# Designing a minibinder against a LAGLIDADG homing endonuclease

The target is a LAGLIDADG homing endonuclease from Mesangiospermae.

Target sequence: MALVIPEELKAKAEVWYGDEKGQERISFFLREVEMPNGLLPVKDIIECGFVEECGFVWVKQKKKVEHKFEKIGRQVSYGTEISAYVEKHKIRKLTGVKVKELLLWVNLAEIYAADPLAERITFKIPSGLSKTFPARHS

Starting binder: EYDELYKLFGSPEDKELLQDVAAANWMGEDALRALADRKYGDNPEARARYLRRGEEIRREALEFIRRKRQ

Structure prediction before any mutation:
């Protein structure tokens, strides 16, 4: 299912095209909100956008990426279209990212730092449940 | 693959509970109880039924996965 970005957000967005620029922008956004680099291991980026006013970010990539995070001990899937609202230490209203458990893909809804130094990262799902992991190399 | 497991449970209620069980399995031992408290904290019978059915679904899901890996 294609990501539907509201026209108001698109009109205010700065947009970048191509993988090299997209990767640089994603790394920049994670650094600016003080979240661990490598949290969004997307590949072959087609475009990404950012709306400074509200922190809205999207990424479109050529195909779904599955990545196993050793710190989480789970397979994580990054869809062809990902969006979120980013702010210091928080990525909220996350779409397009899922964790595999019991052969099911569980949607991630929010990722945030549990402490000011971002040494612990909390993953939250739509049901309100959350789990905290160490982010030792942030 | 995930459609296969999802189809083992026919009712919408069981399918929703399967999602809760998967999330709880990832989140930790107390997570399903936390969800039960959130959903049915004022109804002990419903809470007990939810937890018992959830444990049954977890067991069936794990057994399905074990058989599939043969």
């Amino acid at each position: 299912m294609a990501l539907v970005i509201p026209e108001e957000l698109k009109a205010k967005a700065e947009v970048w095209y191509g993988d090299e620029k997209g990767q640089e922008r994603i790394s920049f956004f994670l650094r600016e909100v003080e979240m661990p680099n490598g949290l969004l291991p997307v590949k072959d980026i087609i475009e990404c956008g950012f709306v400074e006013e509200c922190g809205f970010v999207w990424v479109k990539q050529k195909k779904k990426v599955e990545h196993k995070f050793e710190k989480i001990g789970r397979q994580v899937s990054y869809g062809t279209e990902i969006s979120a609202y980013v702010e210091k230490h928080k990525i909220r209203k996350l779409t397009g990212v899922k964790v595999k458990e019991l052969l099911l893909w569980v949607n991630l809804a929010e990722i945030y730092a549990a402490d000011p130094l971002a040494e612990r990262i909390t993953f939250k799902i739509p049901s309100g449940l959350s789990k905290t992991f160490p982010a030792r190399h942030s | 693959e995930y459609d296969e497991l999802y189809k083992l449970f026919g009712s919408p209620e069981d399918k929703e509970l399967l999602q809760d069980v998967a999330a709880a399995n990832w989140m930790g031992e107390d997570a399903l109880r936390a969800l039960a408290d959130r959903k049915y904290g004022d109804n002990p019978e419903a809470r007990a039924r939810y937890l018992r059915r959830g444990e049954e679904i977890r067991r069936e899901a794990l057994e399905f996965i074990r058989r599939k890996r043969q």

All structures and binding outcomes here are computed predictions, and none has been measured in an assay.

## A22L

The incumbent, or best design so far, is initially the starting binder. What does A22L do to its predicted binding?

Result: It impairs binding.

Ala22, in the binder's second helix, sits against target Leu102 and Leu104. With leucine there, the binder cannot be placed reliably. The larger side chain probably crowds a close fit.

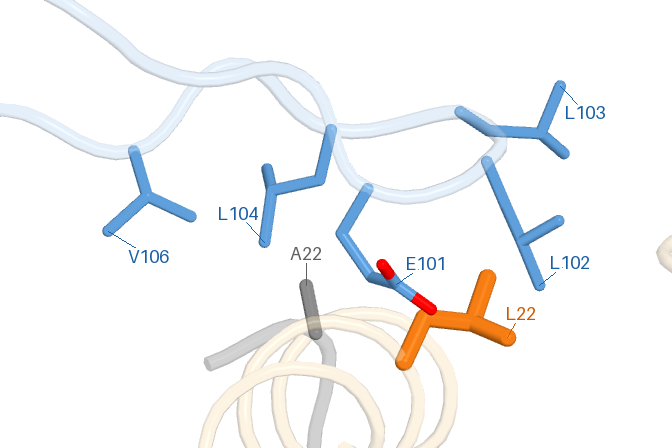
A22L near target Leu102 and Leu104, with the old side chain gray, the new one orange and target residues blue. In every panel, a dashed line is a polar contact in that particular model; the text follows the consensus of the predictions, so the two can differ.

## Y2W, M27A and L35W

Is this variant predicted to bind more tightly than the incumbent?

Result: No, less tightly.

Binder Tyr2 originally touches target Leu104, Met27 lies across target Ile125, Leu129, Ser130 and Lys131, and Leu35 meets target Leu129. The variant has no dependable bound position. Alanine may leave a gap, or either tryptophan may be too bulky.

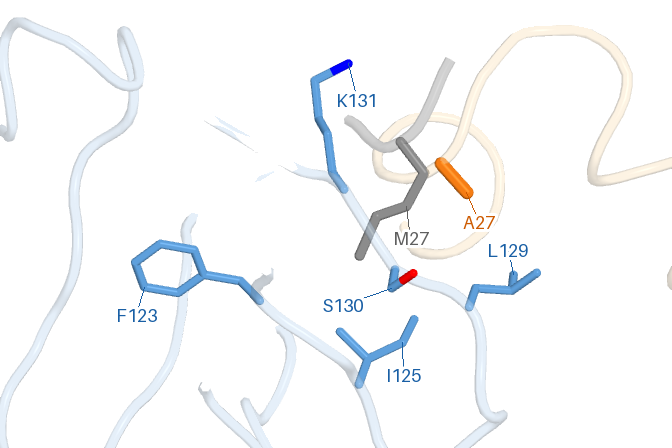
M27A beside target Ile125, Leu129, Ser130 and Lys131.

## A22K, M27I and I65V

Claim: this variant and the incumbent are predicted to bind about equally. True or false?

Result: False; the variant binds worse.

Its placement is uncertain. Lysine brings length and charge to the binder's Ala22 site, a plausible problem between target leucines. However, the variant also reshapes position 27 and shortens Ile65, which contacts target Leu102 and Leu103 from the fourth helix, so the cause is not isolated.

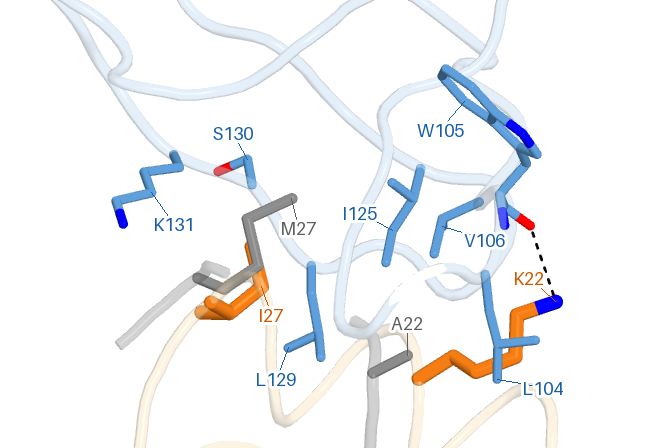
M27I and A22K with target Leu104, Val106, Ile125 and Leu129.

## Q19M, N25H and R38N

Could you say whether these substitutions favor predicted binding?

Result: They are neutral together.

Binder Met19 settles against target Leu104, which glutamine only grazed. His25 preserves Asn25's hydrogen bond to target Glu101 and its contact with Leu102. Asn38 loses the hydrogen bond that arginine made to the backbone of target Ser127. A gain and a loss may cancel, and the incumbent stays.

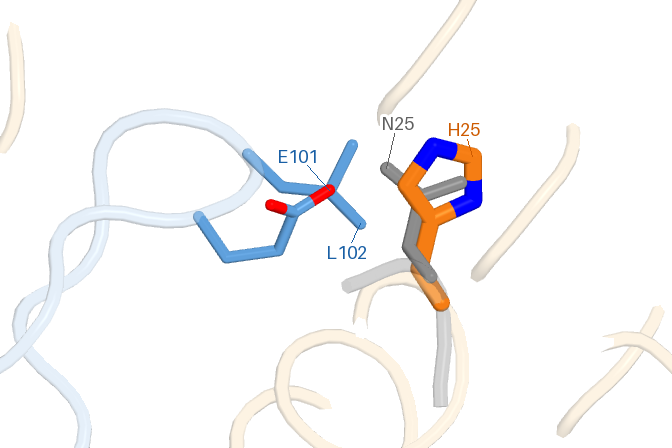
N25H beside target Glu101 and Leu102.

## Y2R and I65K

Is it correct that this variant outperforms the incumbent in predicted binding?

Result: Incorrect; it performs on par.

Binder Arg2 touches target Leu104, as tyrosine did. Lys65 keeps target Leu103 but loses Leu102. Both new residues have hydrocarbon stems that can partly stand in for a hydrophobic side chain, but neither is kept.

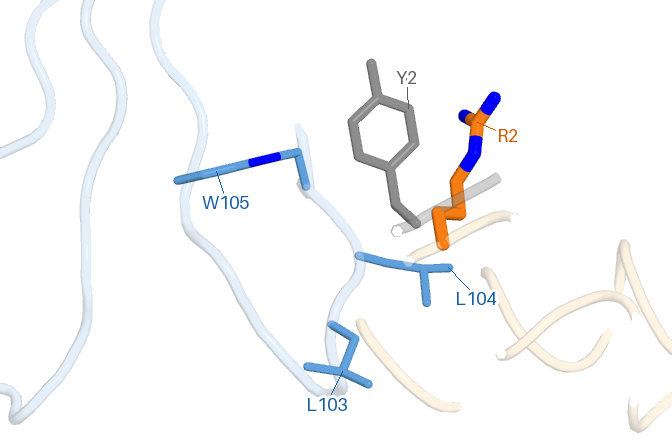
Y2R near target Leu103, Leu104 and Trp105.

## A22M and A34R

How do these substitutions affect predicted binding?

Result: They impair it.

No convincing complex emerges. Binder Ala34, in the third helix, only brushes target Leu129, and arginine may not fit there. Yet Met22 also repeats a pattern: even a flexible hydrophobic residue seems too large beside target Leu102 and Leu104.

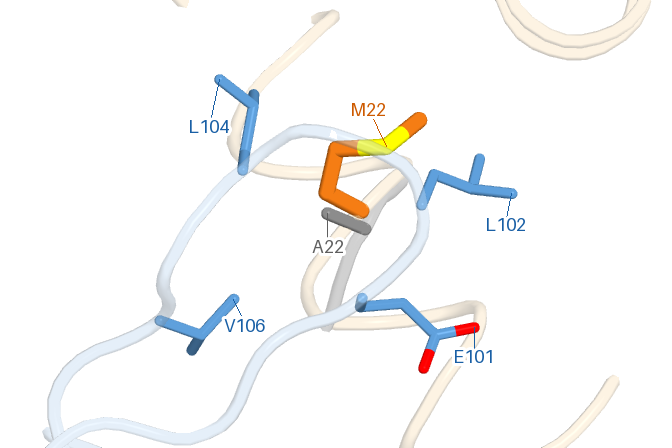
A22M near target Glu101, Leu102, Leu104 and Val106.

## A23E, M27Y and F64R

Should we expect tighter binding from this variant than from the incumbent?

Result: No, weaker binding is predicted.

The bound arrangement becomes unreliable. Glutamate replaces binder Ala23 near target Val106 and Ile125, arginine replaces Phe64 against target Leu103, and position 27 gains a rigid ring. Charge beside hydrophobic residues and added bulk are both plausible causes.

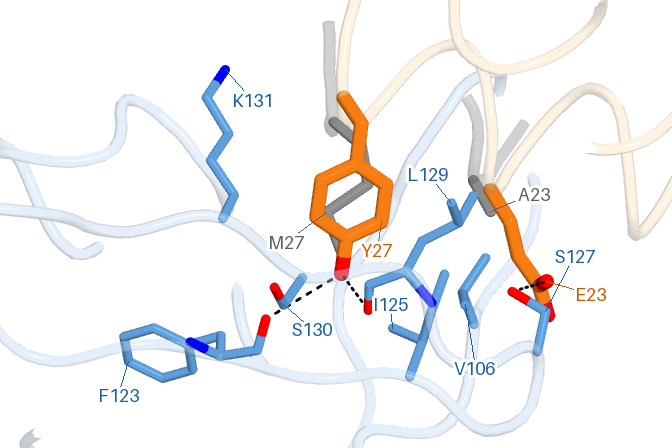
M27Y and A23E with target Val106, Ile125 and Leu129.

## L5M and M27I

True or false: this variant roughly matches the incumbent in predicted binding?

Result: False; it binds far better and becomes the incumbent.

Met5, in the binder's first helix, retains leucine's contact with target Leu104 and also reaches Leu103. Ile27 keeps target Ile125, Leu129 and Ser130 while giving up Lys131, and neighboring binder Trp26 now meets Ile125 too. The hydrophobic fit probably improves, although neither substitution can take sole credit. M27I's earlier setback may therefore have come from its companions.

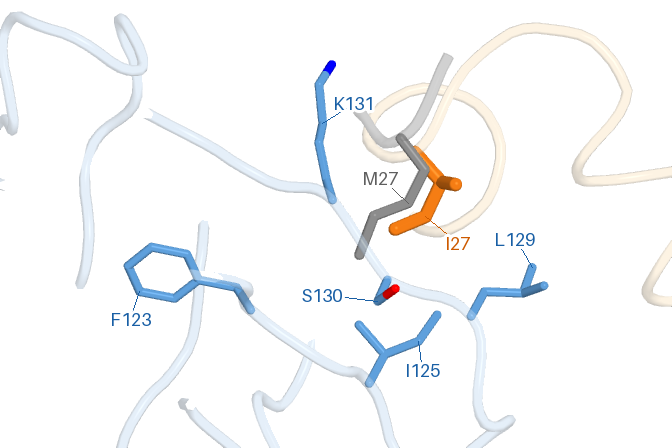
M27I with target Phe123, Ile125, Leu129 and Ser130.

## A22L and I27W

Would you call this pair favorable for predicted binding?

Result: No, it is strongly unfavorable.

The new incumbent holds Ala22 against target Leu102 and Leu104, and Ile27 against target Ile125 and Leu129. Enlarging both leaves no trustworthy pose. A22L has already hurt on its own, so tryptophan's share is unknown.

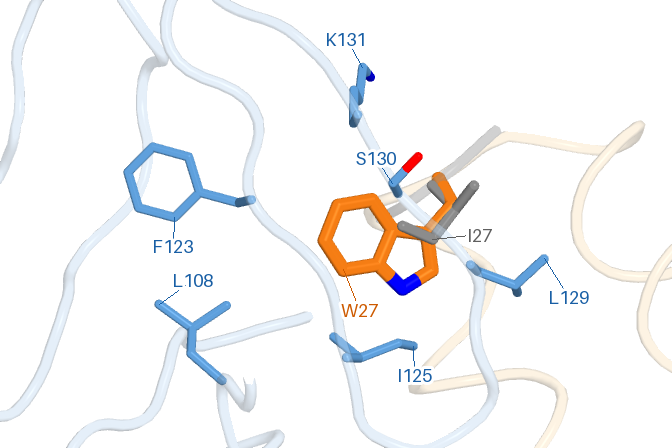
I27W near target Phe123, Ile125 and Leu129.

## I65K

Is it fair to say that I65K beats the incumbent in predicted binding?

Result: No; it underperforms.

Binder Lys65 again touches target Leu103 but not Leu102. This time the substitution stands alone, suggesting that a branched hydrophobic residue covers the two leucines better. Its earlier neutral showing came with Y2R and in a different background, either of which could mask the cost.

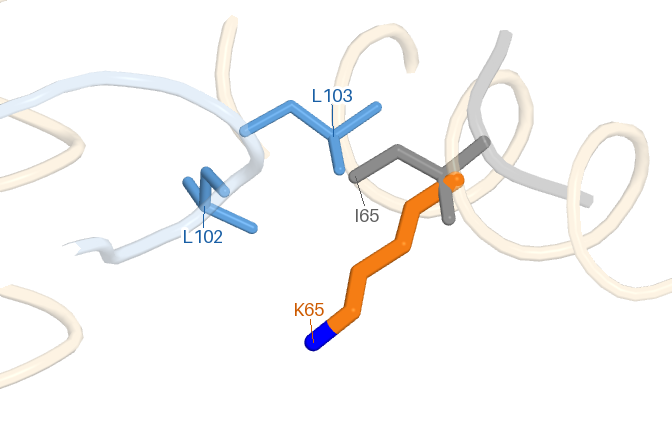
I65K beside target Leu102 and Leu103.

## Y2K and L62Y

What happens to predicted binding with this pair?

Result: It is essentially unchanged.

Binder Tyr2 touches target Leu104 and Trp105 in the incumbent, whereas lysine makes no lasting contact. Tyr62 meets target Leu102 just as leucine did. The ring at position 2 appears dispensable, but the incumbent remains.

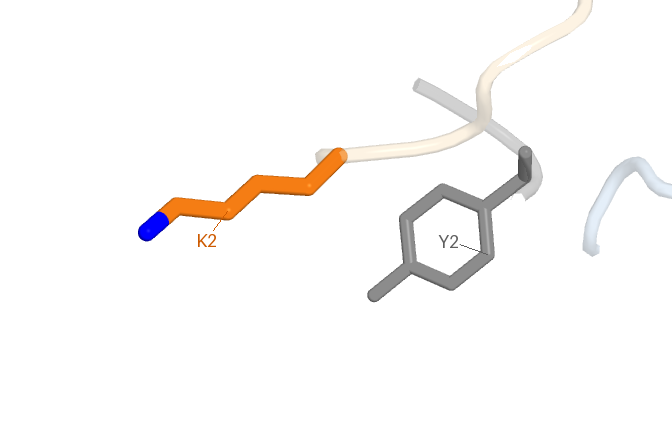
Y2K, with the old binder laid onto the new pose and no target residue close enough to draw.

## Y2W, A61F and I65V

Does this variant grip the target more tightly than the incumbent in the prediction?

Result: No, far less tightly.

Binder Trp2 and Val65 keep their predecessors' partners. Phe61 reaches target Leu102 and Leu104, where alanine only skimmed Leu102, and binder Lys68 gains target Leu103. However, binder Glu1 loses its salt bridge to target Lys100, Met5 loses Leu103, and Ala22 loses Leu102. The added bulk may displace more useful contacts than it creates.

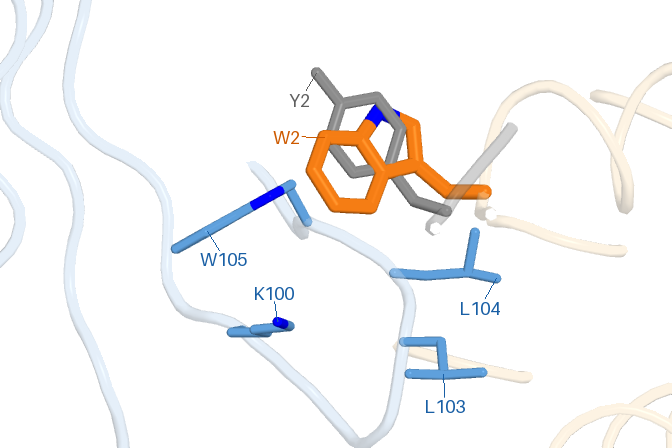
Y2W near target Lys100, Leu103, Leu104 and Trp105.

## R38Q

Claim: R38Q leaves predicted binding about the same. True or false?

Result: False; the variant binds better and becomes the incumbent.

Glutamine in the binder's third helix preserves arginine's hydrogen bond to the backbone of target Ser127, and binder Ala34 now rests against target Leu129. The smaller, neutral residue may let the helix settle closer while still reaching a backbone that the shorter asparagine failed to bond with.

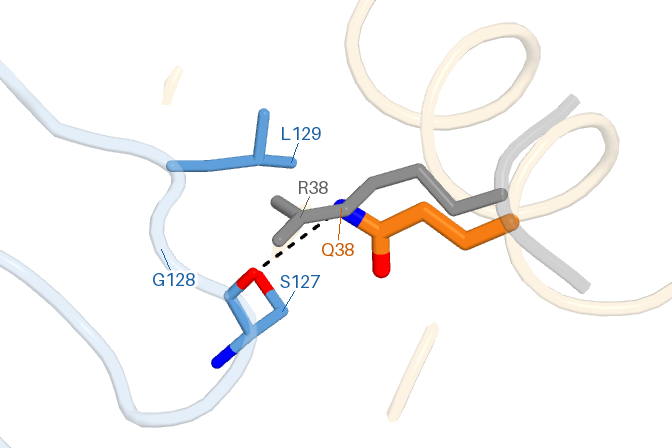
R38Q beside target Ser127, Gly128 and Leu129.

## N25Y and I65L

Are these substitutions favorable for predicted binding?

Result: No, they are unfavorable.

Binder Tyr25 still touches target Glu101 and Leu102 but lacks asparagine's hydrogen bond to Glu101. Leu65 keeps both target Leu102 and Leu103, while binder Leu62 slips off Leu102. The missing bond is a reasonable suspect, since histidine kept it in a neutral variant, but I65L may contribute.

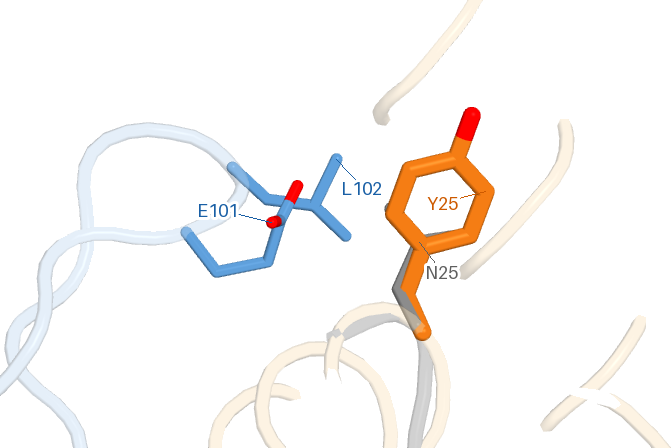
N25Y beside target Glu101 and Leu102.

## Y6M, A22Y and I27W

Is it correct that this variant is predicted to outperform the incumbent?

Result: Incorrect; it falls far short.

The prediction cannot settle on a complex. Methionine replaces binder Tyr6, which lies against target Leu104, while large rings enter positions 22 and 27. Crowding in the second helix is the likeliest explanation, though Y6M's effect cannot be separated.

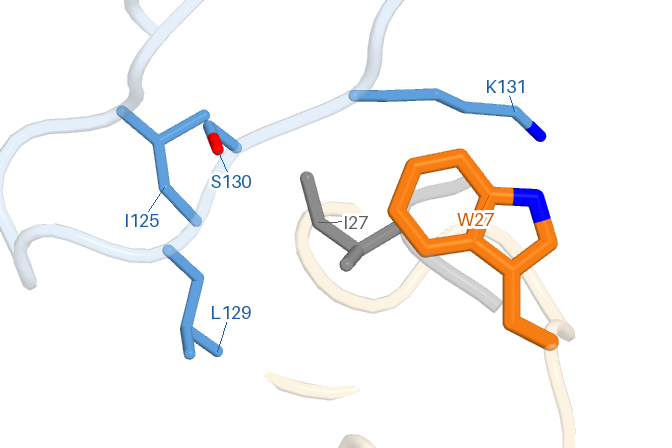
I27W near target Ile125 and Leu129, with the variant laid onto the earlier design's pose.

## A22P and N25D

What do these substitutions do to predicted binding?

Result: They impair it greatly.

The binder again lacks a reliable placement. Proline at position 22 may distort the helix as well as disturb its close fit. Aspartate at position 25 replaces a hydrogen-bond donor with a negative charge, which would be expected to repel target Glu101.

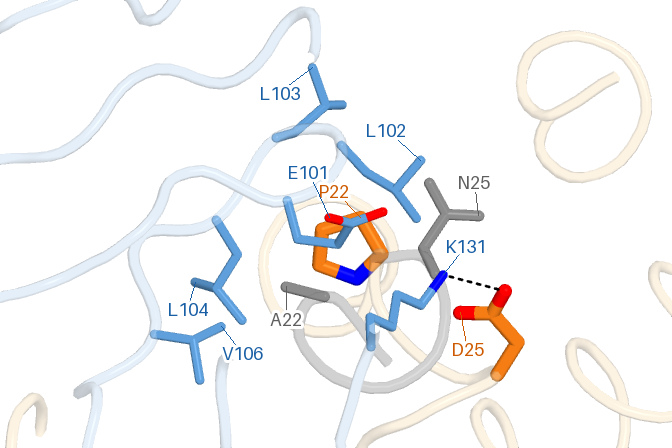
A22P and N25D near target Glu101, Leu102 and Leu104.

## Y2E, W26F and E29P

Is tighter binding predicted for this variant than for the incumbent?

Result: Yes, tighter, and it becomes the incumbent.

Binder Tyr2 has no steady partner by this stage, but Glu2 touches target Leu104 and hydrogen-bonds to the backbone of Trp105. Binder Phe26 keeps tryptophan's contacts with target Arg74, Val99, Glu101, Leu108, Phe123, Ile125 and Phe133, while losing a backbone hydrogen bond with Lys131. Binder Ala22 gains target Glu101, and Ala23 loses target Val106.

Neither residue at binder position 29 holds the target, although proline may stiffen that loop. The new bond, the smaller ring and the loop could each contribute.

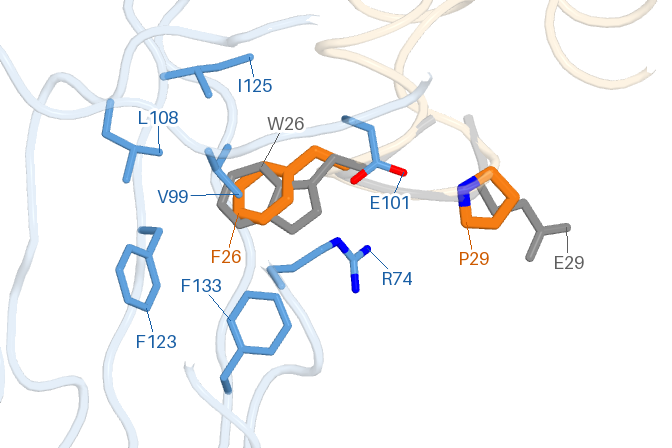
W26F and E29P with target Val99, Leu108, Phe123, Ile125 and Phe133.

## E1H, Y6R and R52A

True or false: this variant and the incumbent are predicted to bind about equally?

Result: True, about equally, so the incumbent stays.

Binder His1 loses glutamate's salt bridge to target Lys100 and its contact with Leu103. Arg6 only grazes target Leu104, and position 52 has no steady target partner either way. Binder Glu2 loses its hydrogen bond, Met5 leaves target Leu104, and Ala22 leaves Leu102, while Ala23 regains Val106. These contacts do not explain the even outcome.

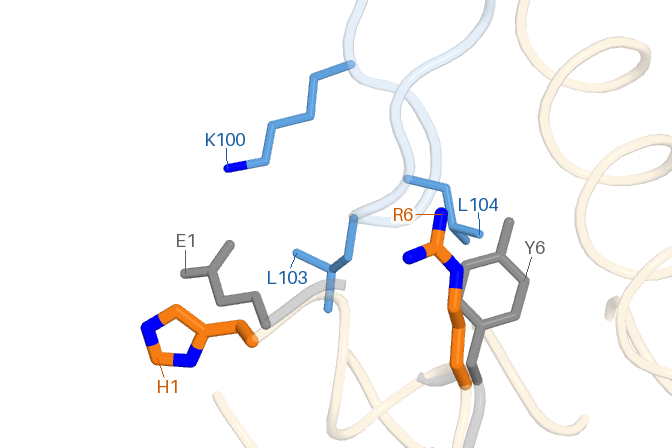
E1H and Y6R near target Lys100, Leu103 and Leu104.

## R33E

Could you say whether R33E helps predicted binding?

Result: It neither helps nor harms.

Position 33, in the binder's third helix, makes no sustained target contact as arginine or glutamate, which probably explains why reversing its charge matters so little. The substitution is not kept.

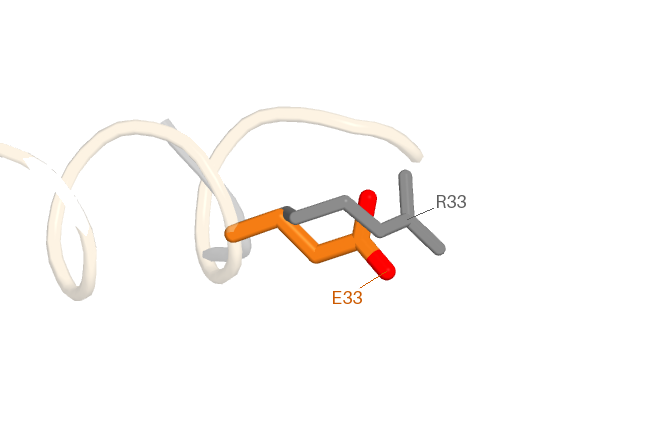
R33E, with no target residue close enough to draw.

## The final design

The best design carries Y2E, L5M, W26F, M27I, E29P and R38Q. It is predicted to bind far better than the starting binder, with a confidently modelled interface.

Final binder: EEDEMYKLFGSPEDKELLQDVAAANFIGPDALRALADQKYGDNPEARARYLRRGEEIRREALEFIRRKRQ

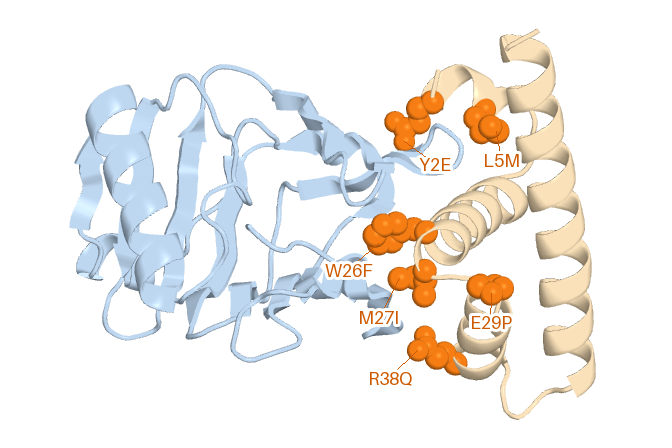
The final complex, with the target pale blue, the binder pale orange and side chains that differ from the start as orange spheres.

## What this target wants from a binder

The predictions favor close hydrophobic coverage of two regions. Target Leu102, Leu103 and Leu104 are covered by binder Met5, Tyr6, Leu18, Ala22, Leu62, Phe64 and Ile65. Position 22 appears to need alanine's small size, and isoleucine does better than lysine at 65.

In the other region, binder Phe26 supplies an aromatic ring among target Val99, Leu108, Phe123, Ile125 and Phe133. Binder Ile27 adds a compact hydrophobic side chain against Ile125 and joins Ala34 and Leu35 around target Leu129. The support for Met5, Phe26 and Ile27 comes from combined substitutions.

Among polar contacts, the predictions favor a hydrogen-bond donor at binder position 25 for target Glu101, and glutamine at 38 for the backbone of target Ser127. Binder Glu1 pairs with target Lys100 and Glu2 bonds to the Trp105 backbone, although both interactions can disappear with little predicted cost.

The predictions argue most consistently against bulk or proline at binder position 22. With less certainty, they also discourage large rings at 27 or 61, and tyrosine or a negative charge at 25.